The target is a Single Cache domain-containing protein from Bdellovibrionales, possibly one domain of it: MSFGAASALAANDNCTAAKKFAVCNDDVVKERVDWACALVEKKGKDALPEINSMRYECCGEPDYVWINDLQPKMVMHPIQPNLDGKDLADKKDPKGKPLFVAFVEAVTKTPSGDWVDYMWQKYGESDATPKKSWVKKCKVGKTKENWVVGSGTWK

The starting design is an 86-residue minibinder: MTLEEEFALLQRLLMFLREDIRQNERLIEEAERKLRASAGSGDEAYREKVRENLENARANREINRQQLQQVLRDLEEVRRRMRAAQ

Folding the sequences together gives this model.
């Protein structure tokens, strides 16, 4: 259930009672990716500030939407902006998975969305944690460019 | 986007940039403590990860500071345009 644009930063009432350790509801993640994808398709690059500023809290964790292109190169990461503009083809998780290549492959096969499992280091932590992300292929405004729009939940 | 909508977006960006700077400052302090505490431990894999976190937090704090200055400039411009439209 959506609470409209004004509620982008509010905690989702559908979260489980065990908020401190609860896994985010998959439908919330998909809804937030759909919201971001719609903005990219409507506004192109002009969508980036609004998407960058959006945080949603699924059961006590601030979550976000990132965007990479199909190269893959980071377009916008709201938590780690130092990644913006960097080539991500060689970036691997601790198990050797080239996760951003996997995102591109997933959206190429299933543009309407798919889940990808990987390991990711929470910002500022030393160990990688299991994560899954919903990723979609989104047309960038009226251009011929497409982006991967994704958001994850910690397993 | 209307001027009011742009103003509201910029205010949200300002709020998050201030919080991001504060978070990166805490991460820098935390990483520095971890490096001091692990000095001489021999756990070079751990220390290298902490150094990477420190470098990233410092870089992101600087990026956040630059973004903050741009948002403040943009807010001032939107305020001027709103006054001119009255």
């Amino acid at each position: 259930m959506s609470f409209g644009a004004a509620s982008a930063l509010a905690a989702n009432d559908n979260c489980t009672a065990a908020k401190k350790f609860a896994v985010c509801n998959d439908d919330v993640v998909k809804e937030r990716v759909d919201w971001a994808c719609a903005l990219v398709e409507k506004k192109g690059k002009d969508a980036l500030p609004e998407i960058n500023s959006m945080r949603y809290e699924c059961c006590g964790e601030p979550d976000y939407v990132w965007i990479n292109d199909l190269q893959p190169k980071m377009v916008m990461h709201p938590i780690q902006p130092n990644l913006d503009g960097k080539d991500l083809a060689d970036k691997k998780d601790p198990k050797g998975k080239p996760l951003f290549v996997a995102f591109v492959e997933a959206v190429t096969k299933t543009p309407s969305g798919d889940w990808v499992d990987y390991m990711w280091q929470k910002y500022g932590e030393s160990d990688a944690t299991p994560k899954k992300s919903w990723v979609k292929k989104c047309k960038v405004g009226k251009t011929k460019e497409n982006w991967v729009v994704g958001s994850g939940t910690w397993k | 986007m209307t001027l009011e909508e742009e103003f509201a977006l910029l205010q949200r960006l300002l709020m998050f940039l201030r919080e991001d700077i504060r978070q990166n400052e805490r991460l820098i302090e935390e990483a520095e403590r971890k490096l001091r505490a692990s000095a001489g431990s021999g756990d070079e894999a751990y220390r290298e990860k902490v150094r990477e976190n420190l470098e990233n937090a410092r870089a992101n704090r600087e990026i956040n500071r630059q973004q903050l200055q741009q948002v403040l400039r943009d807010l001032e411009e939107v305020r001027r345009r709103m006054r001119a439209a009255q």

The site combines helical target residues, including Pro49, Glu50, Ser53, Pro81 and Asn82, with loop residues such as Arg55, Gln80 and the stretch from Gln121 to Asp127. The binder's first helix runs from Pro49 past Ser53 to Tyr123, while its second lies across Gln80 to Asn82 and also reaches the Tyr123 loop. Every structure and binding verdict here comes from computation, not experiment. Each mutant is made from, and compared with, the best design so far, called the incumbent, and all substitutions are in the binder.

The first mutant, p.Asn60Asp, is predicted to impair binding severely. In the second helix, Asn60 rests against target Gln80, Pro81 and Asn82, and hydrogen-bonds to Tyr123 and to Asn82, including its backbone. The mutant yields no reliable pose. Aspartate keeps the shape but trades a hydrogen-bond donor for a negative charge, which probably suits this pocket poorly.

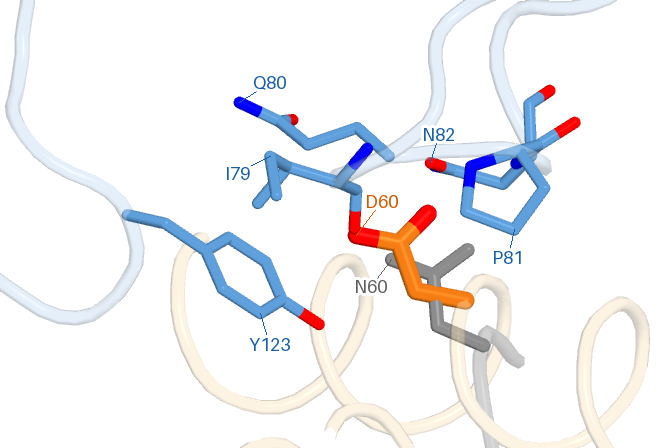
p.Asn60Asp overlaid on the incumbent's pose near target Gln80, Pro81, Asn82 and Tyr123, with the old side chain gray, the new one orange and target residues blue. Only one of the repeated predictions is pictured each time, with dashes for its possible hydrogen bonds; only those that persist from model to model count as bonds in the text.

In the first helix, p.Leu13Gln is predicted to improve binding. Leucine leans on target Ser53, whereas glutamine only grazes Ser53 and Pro49. No new bond explains the gain, though a polar side chain may sit more comfortably beside serine. This mutant becomes the incumbent.

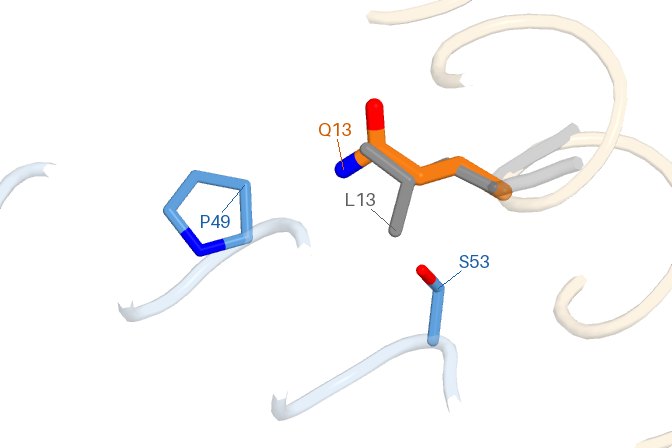
p.Leu13Gln beside target Pro49 and Ser53.

With p.Leu27Phe, the design is predicted to bind far more weakly. Leu27, further along the first helix, lies against target Tyr123 and Gly124, and with phenylalanine no dependable pose emerges. A rigid ring may be too bulky so close to the loop's backbone.

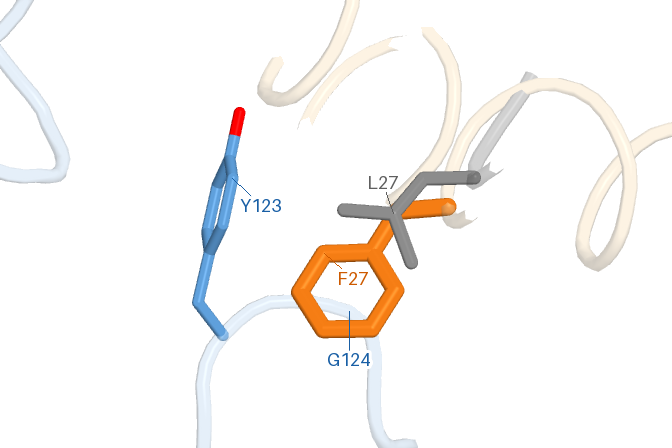
p.Leu27Phe overlaid on the incumbent's pose, with target Tyr123 and Gly124.

The substitution p.Phe16Asn is predicted to improve binding greatly. Phenylalanine presses against target Ser53 and Arg55 from the first helix, while asparagine hydrogen-bonds to the Ser53 backbone. Binder Arg12 also gains a hydrogen bond to Ser53, although Leu9 loses touch with target Glu50. This polar patch seems to favor a compact hydrogen-bonding partner over a large hydrophobic one. Asn16 joins Gln13 in the incumbent.

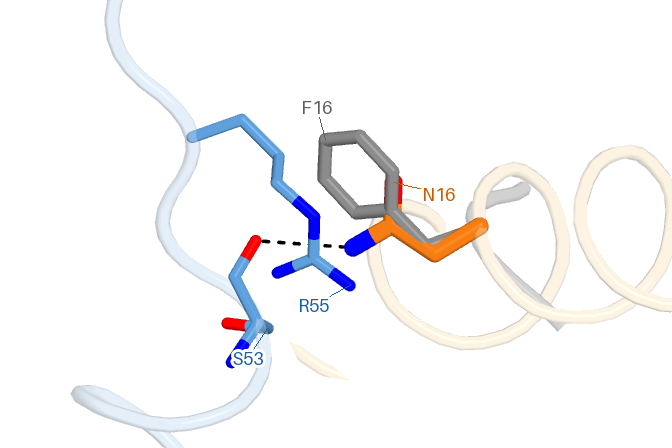
p.Phe16Asn beside target Ser53 and Arg55.

In the second helix, p.Ala57Ile is predicted to be harmful. Alanine just brushes target Tyr123, and isoleucine finds no lasting contact. Binder Asn24 no longer rests on Tyr123, and hydrogen bonds from binder Asn53 to target Gln121 and from Asn60 to Tyr123 disappear. New contacts, including a salt bridge from binder Asp20 to target Arg55, do not compensate. The branched side chain may disturb how its neighbors meet the loop.

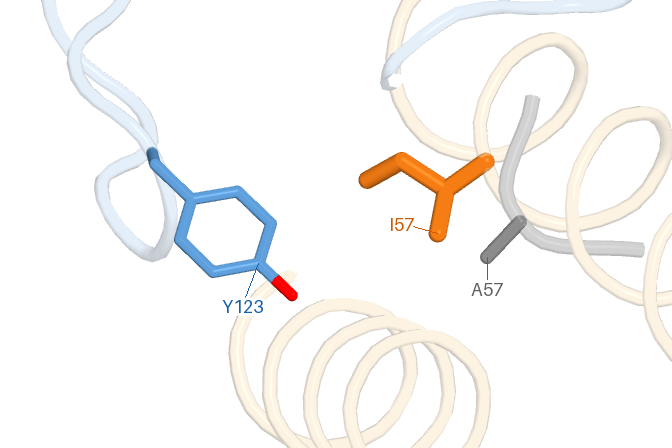
p.Ala57Ile near target Tyr123.

One residue earlier, p.Asn56Tyr is predicted to impair binding sharply. Asn56 hydrogen-bonds to target Asn82, and the tyrosine mutant cannot be placed with confidence. Its hydroxyl, at the far end of a ring, probably cannot stand in for the short amide.

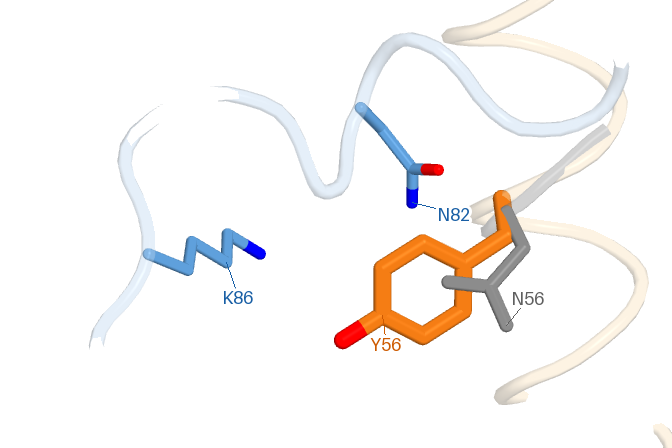
p.Asn56Tyr overlaid on the incumbent's pose, with target Asn82 and Lys86.

The mutant p.Asn60His is predicted to bind much more weakly. Histidine still lies against target Gln80, Pro81 and Asn82 and hydrogen-bonds to Asn82, but the bonds to that residue's backbone and to Tyr123 are gone. The binder shifts, bringing its Gln23 onto Tyr123 and separating its Asn53 from target Gln121. The ring appears too large to reproduce the amide's fit.

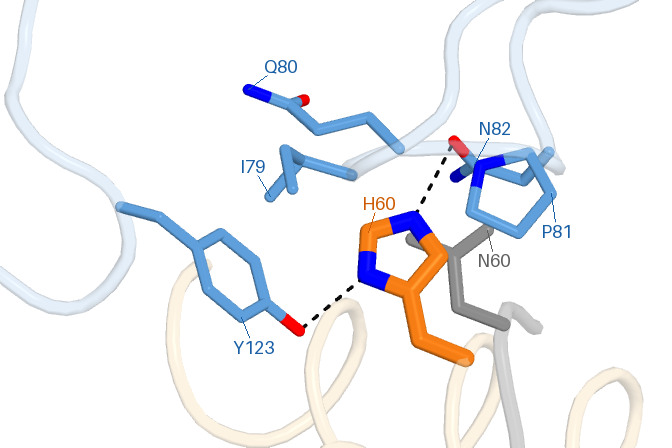
p.Asn60His among target Ile79, Gln80, Pro81, Asn82 and Tyr123.

Together, p.Ala57Val and p.Ile63Leu are predicted to be very harmful. Val57 only skims target Tyr123 and Gly124, and Leu63 covers Pro81 and Asn82 as isoleucine does. Yet the pose moves, and binder Asn24 and Asn53 lose the same contacts as with Ile57. That resemblance casts suspicion on branching at position 57, but the two substitutions cannot be separated here.

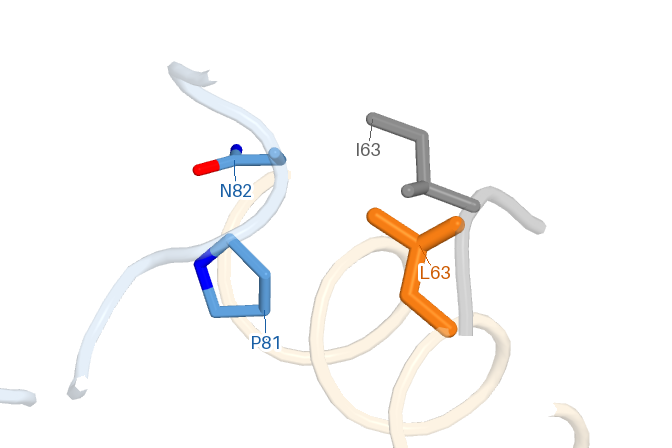
p.Ile63Leu against target Pro81 and Asn82.

For p.Asn60Leu, binding is predicted to be far weaker. Leucine keeps contact with target Gln80 and Pro81, but its side chain cannot hydrogen-bond. As the binder moves, its Asn56 loses the bond to target Asn82, its Arg12 the bond to Ser53, and its Asn24 the contact with Tyr123. Filling this space with a hydrophobic group seems not to be enough.

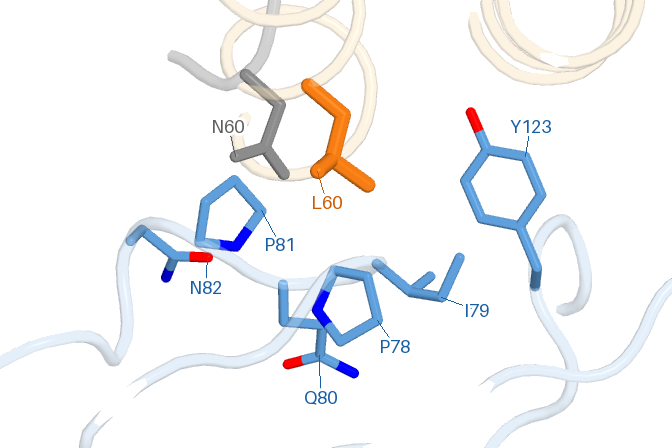
p.Asn60Leu beside target Pro78 to Asn82 and Tyr123.

At the same position, p.Asn60Ser is predicted to be harmless, leaving binding about level. Serine touches target Pro81 and keeps a hydrogen bond to Asn82. In a shifted pose, binder Asn24 and Leu27 give up Tyr123, while Glu19 and Asp20 take it up and Asp20 forms a salt bridge with target Arg55. A small, neutral polar residue appears tolerable, perhaps helped by this rearrangement. The incumbent keeps Asn60.

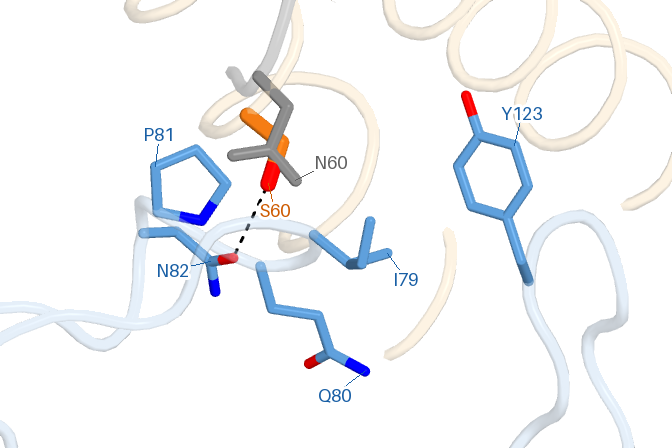
p.Asn60Ser among target Ile79, Gln80, Pro81, Asn82 and Tyr123.

Back in the first helix, p.Asn16His is predicted to impair binding. Histidine preserves the hydrogen bond to the backbone of target Ser53 and even adds close contact with that residue, so the contacts do not explain the loss. Considered alongside phenylalanine, it suggests that a ring fits here less well than a small amide.

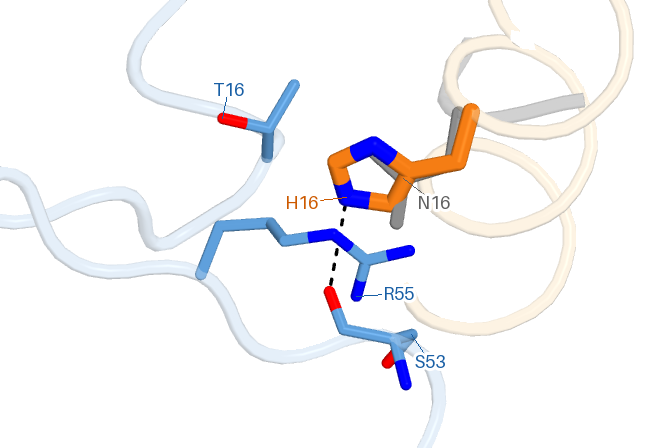
p.Asn16His near target Thr16, Ser53 and Arg55.

The p.Asn60Arg mutant is predicted to bind far more weakly. No trustworthy pose replaces the one in which asparagine links target Asn82 and Tyr123. Arginine has hydrogen-bond donors to spare, but is probably too long, and perhaps too charged, for the space.

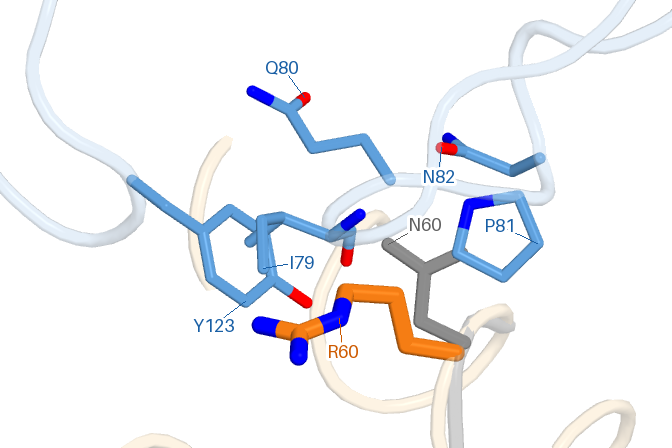
p.Asn60Arg overlaid on the incumbent's pose, with target Gln80, Pro81, Asn82 and Tyr123.

Combining p.Leu27Gln with p.Asn60Phe is predicted to impair binding heavily. The pair replaces both the leucine against target Tyr123 and Gly124 and the amide bonded to Asn82, and the modelled placement becomes unreliable. Phenylalanine would fit the pattern of poorly tolerated bulk at position 60, but the effect of Gln27 alone is unknown.

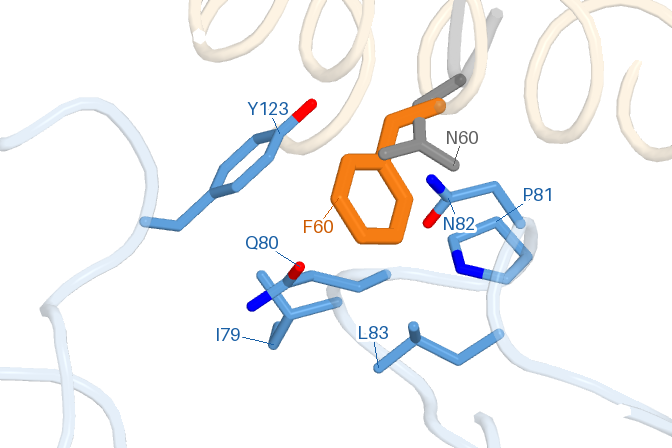
p.Asn60Phe overlaid on the incumbent's pose, with target Ile79 to Leu83 and Tyr123.

The double mutant p.Gln13Thr with p.Ala59Glu is predicted to bind more tightly. Thr13 makes only glancing contact with target Ser53. In the second helix, Glu59 hydrogen-bonds to target Asn82, which alanine hardly reaches. The pose shifts, so that binder Asn16 meets target Arg55, and Glu19 and Asp20 engage Tyr123 in place of Asn24 and Leu27. The new bond to Asn82 is a plausible contributor, though neither substitution is tested alone. Both pass into the incumbent.

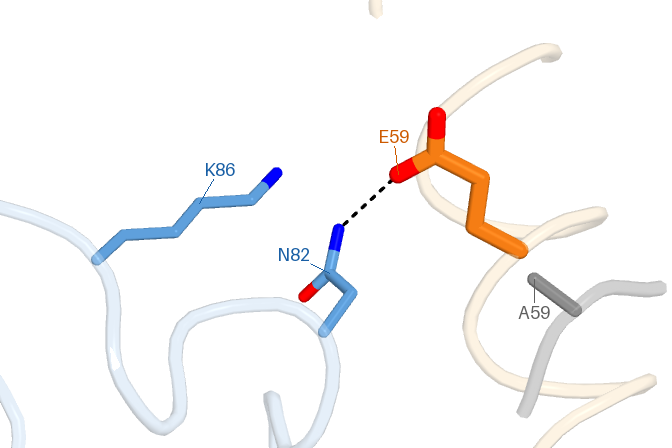
p.Ala59Glu near target Asn82 and Lys86.

The pairing of p.Gln23Ser and p.Asn56Lys is predicted to be harmful. In the incumbent, Gln23 lies along target Tyr123 and Gly124, and Asn56 hydrogen-bonds to Gln80 and Asn82. Serine makes no steady contact, and lysine only brushes the surrounding target residues. The binder moves again, regaining Leu9's contact with target Glu50 and Asn24's with Tyr123, but losing those just acquired by Asn16, Glu19 and Asp20. Either substitution could be responsible.

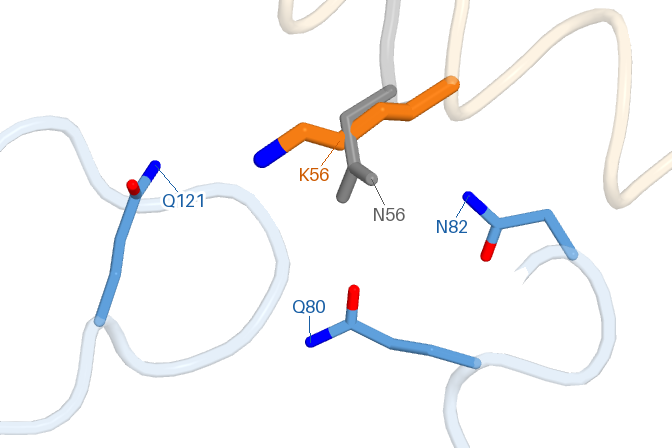
p.Asn56Lys near target Gln80, Asn82 and Gln121.

The best design overall carries p.Leu13Thr, p.Phe16Asn and p.Ala59Glu relative to the start, and is predicted to bind far more tightly, with a confidently modelled interface: MTLEEEFALLQRTLMNLREDIRQNERLIEEAERKLRASAGSGDEAYREKVRENLENARENREINRQQLQQVLRDLEEVRRRMRAAQ

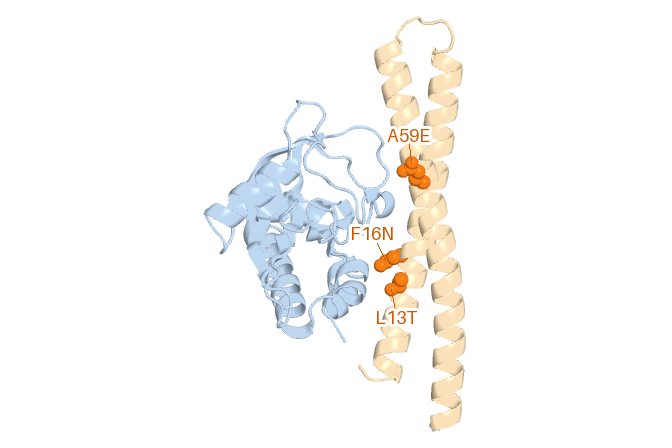
The whole final complex, with the target pale blue, the binder pale orange and side chains that differ from the start as orange spheres.

The predictions favor a largely polar binder face with closely matched side-chain sizes. Its center is target Gln80 to Asn82, where binder Asn56, Glu59 and Asn60 supply hydrogen bonds and Ile63 covers Pro81 and Asn82. Position 60 needs a small, neutral hydrogen-bonding residue, either asparagine or serine, and fares badly with charged, hydrophobic or ring-bearing replacements. Position 56 is best left as asparagine.

Around target Ser53 and Arg55, the models prefer asparagine at binder position 16 and a polar residue over leucine at 13, with Arg12 bonding to Ser53 and Leu9 resting on Pro49. Along target Tyr123 to Ser126, binder Glu19, Asp20, Gln23 and Leu27 provide the close contacts. Binder Glu30, Lys34 and Asn53 hydrogen-bond to Ser126, and Lys49 pairs with target Asp127, although none of these is tested by substitution. The predictions argue against aromatic rings at 16, 27, 56 and 60, and against exchanging the alanine at 57 for a branched side chain.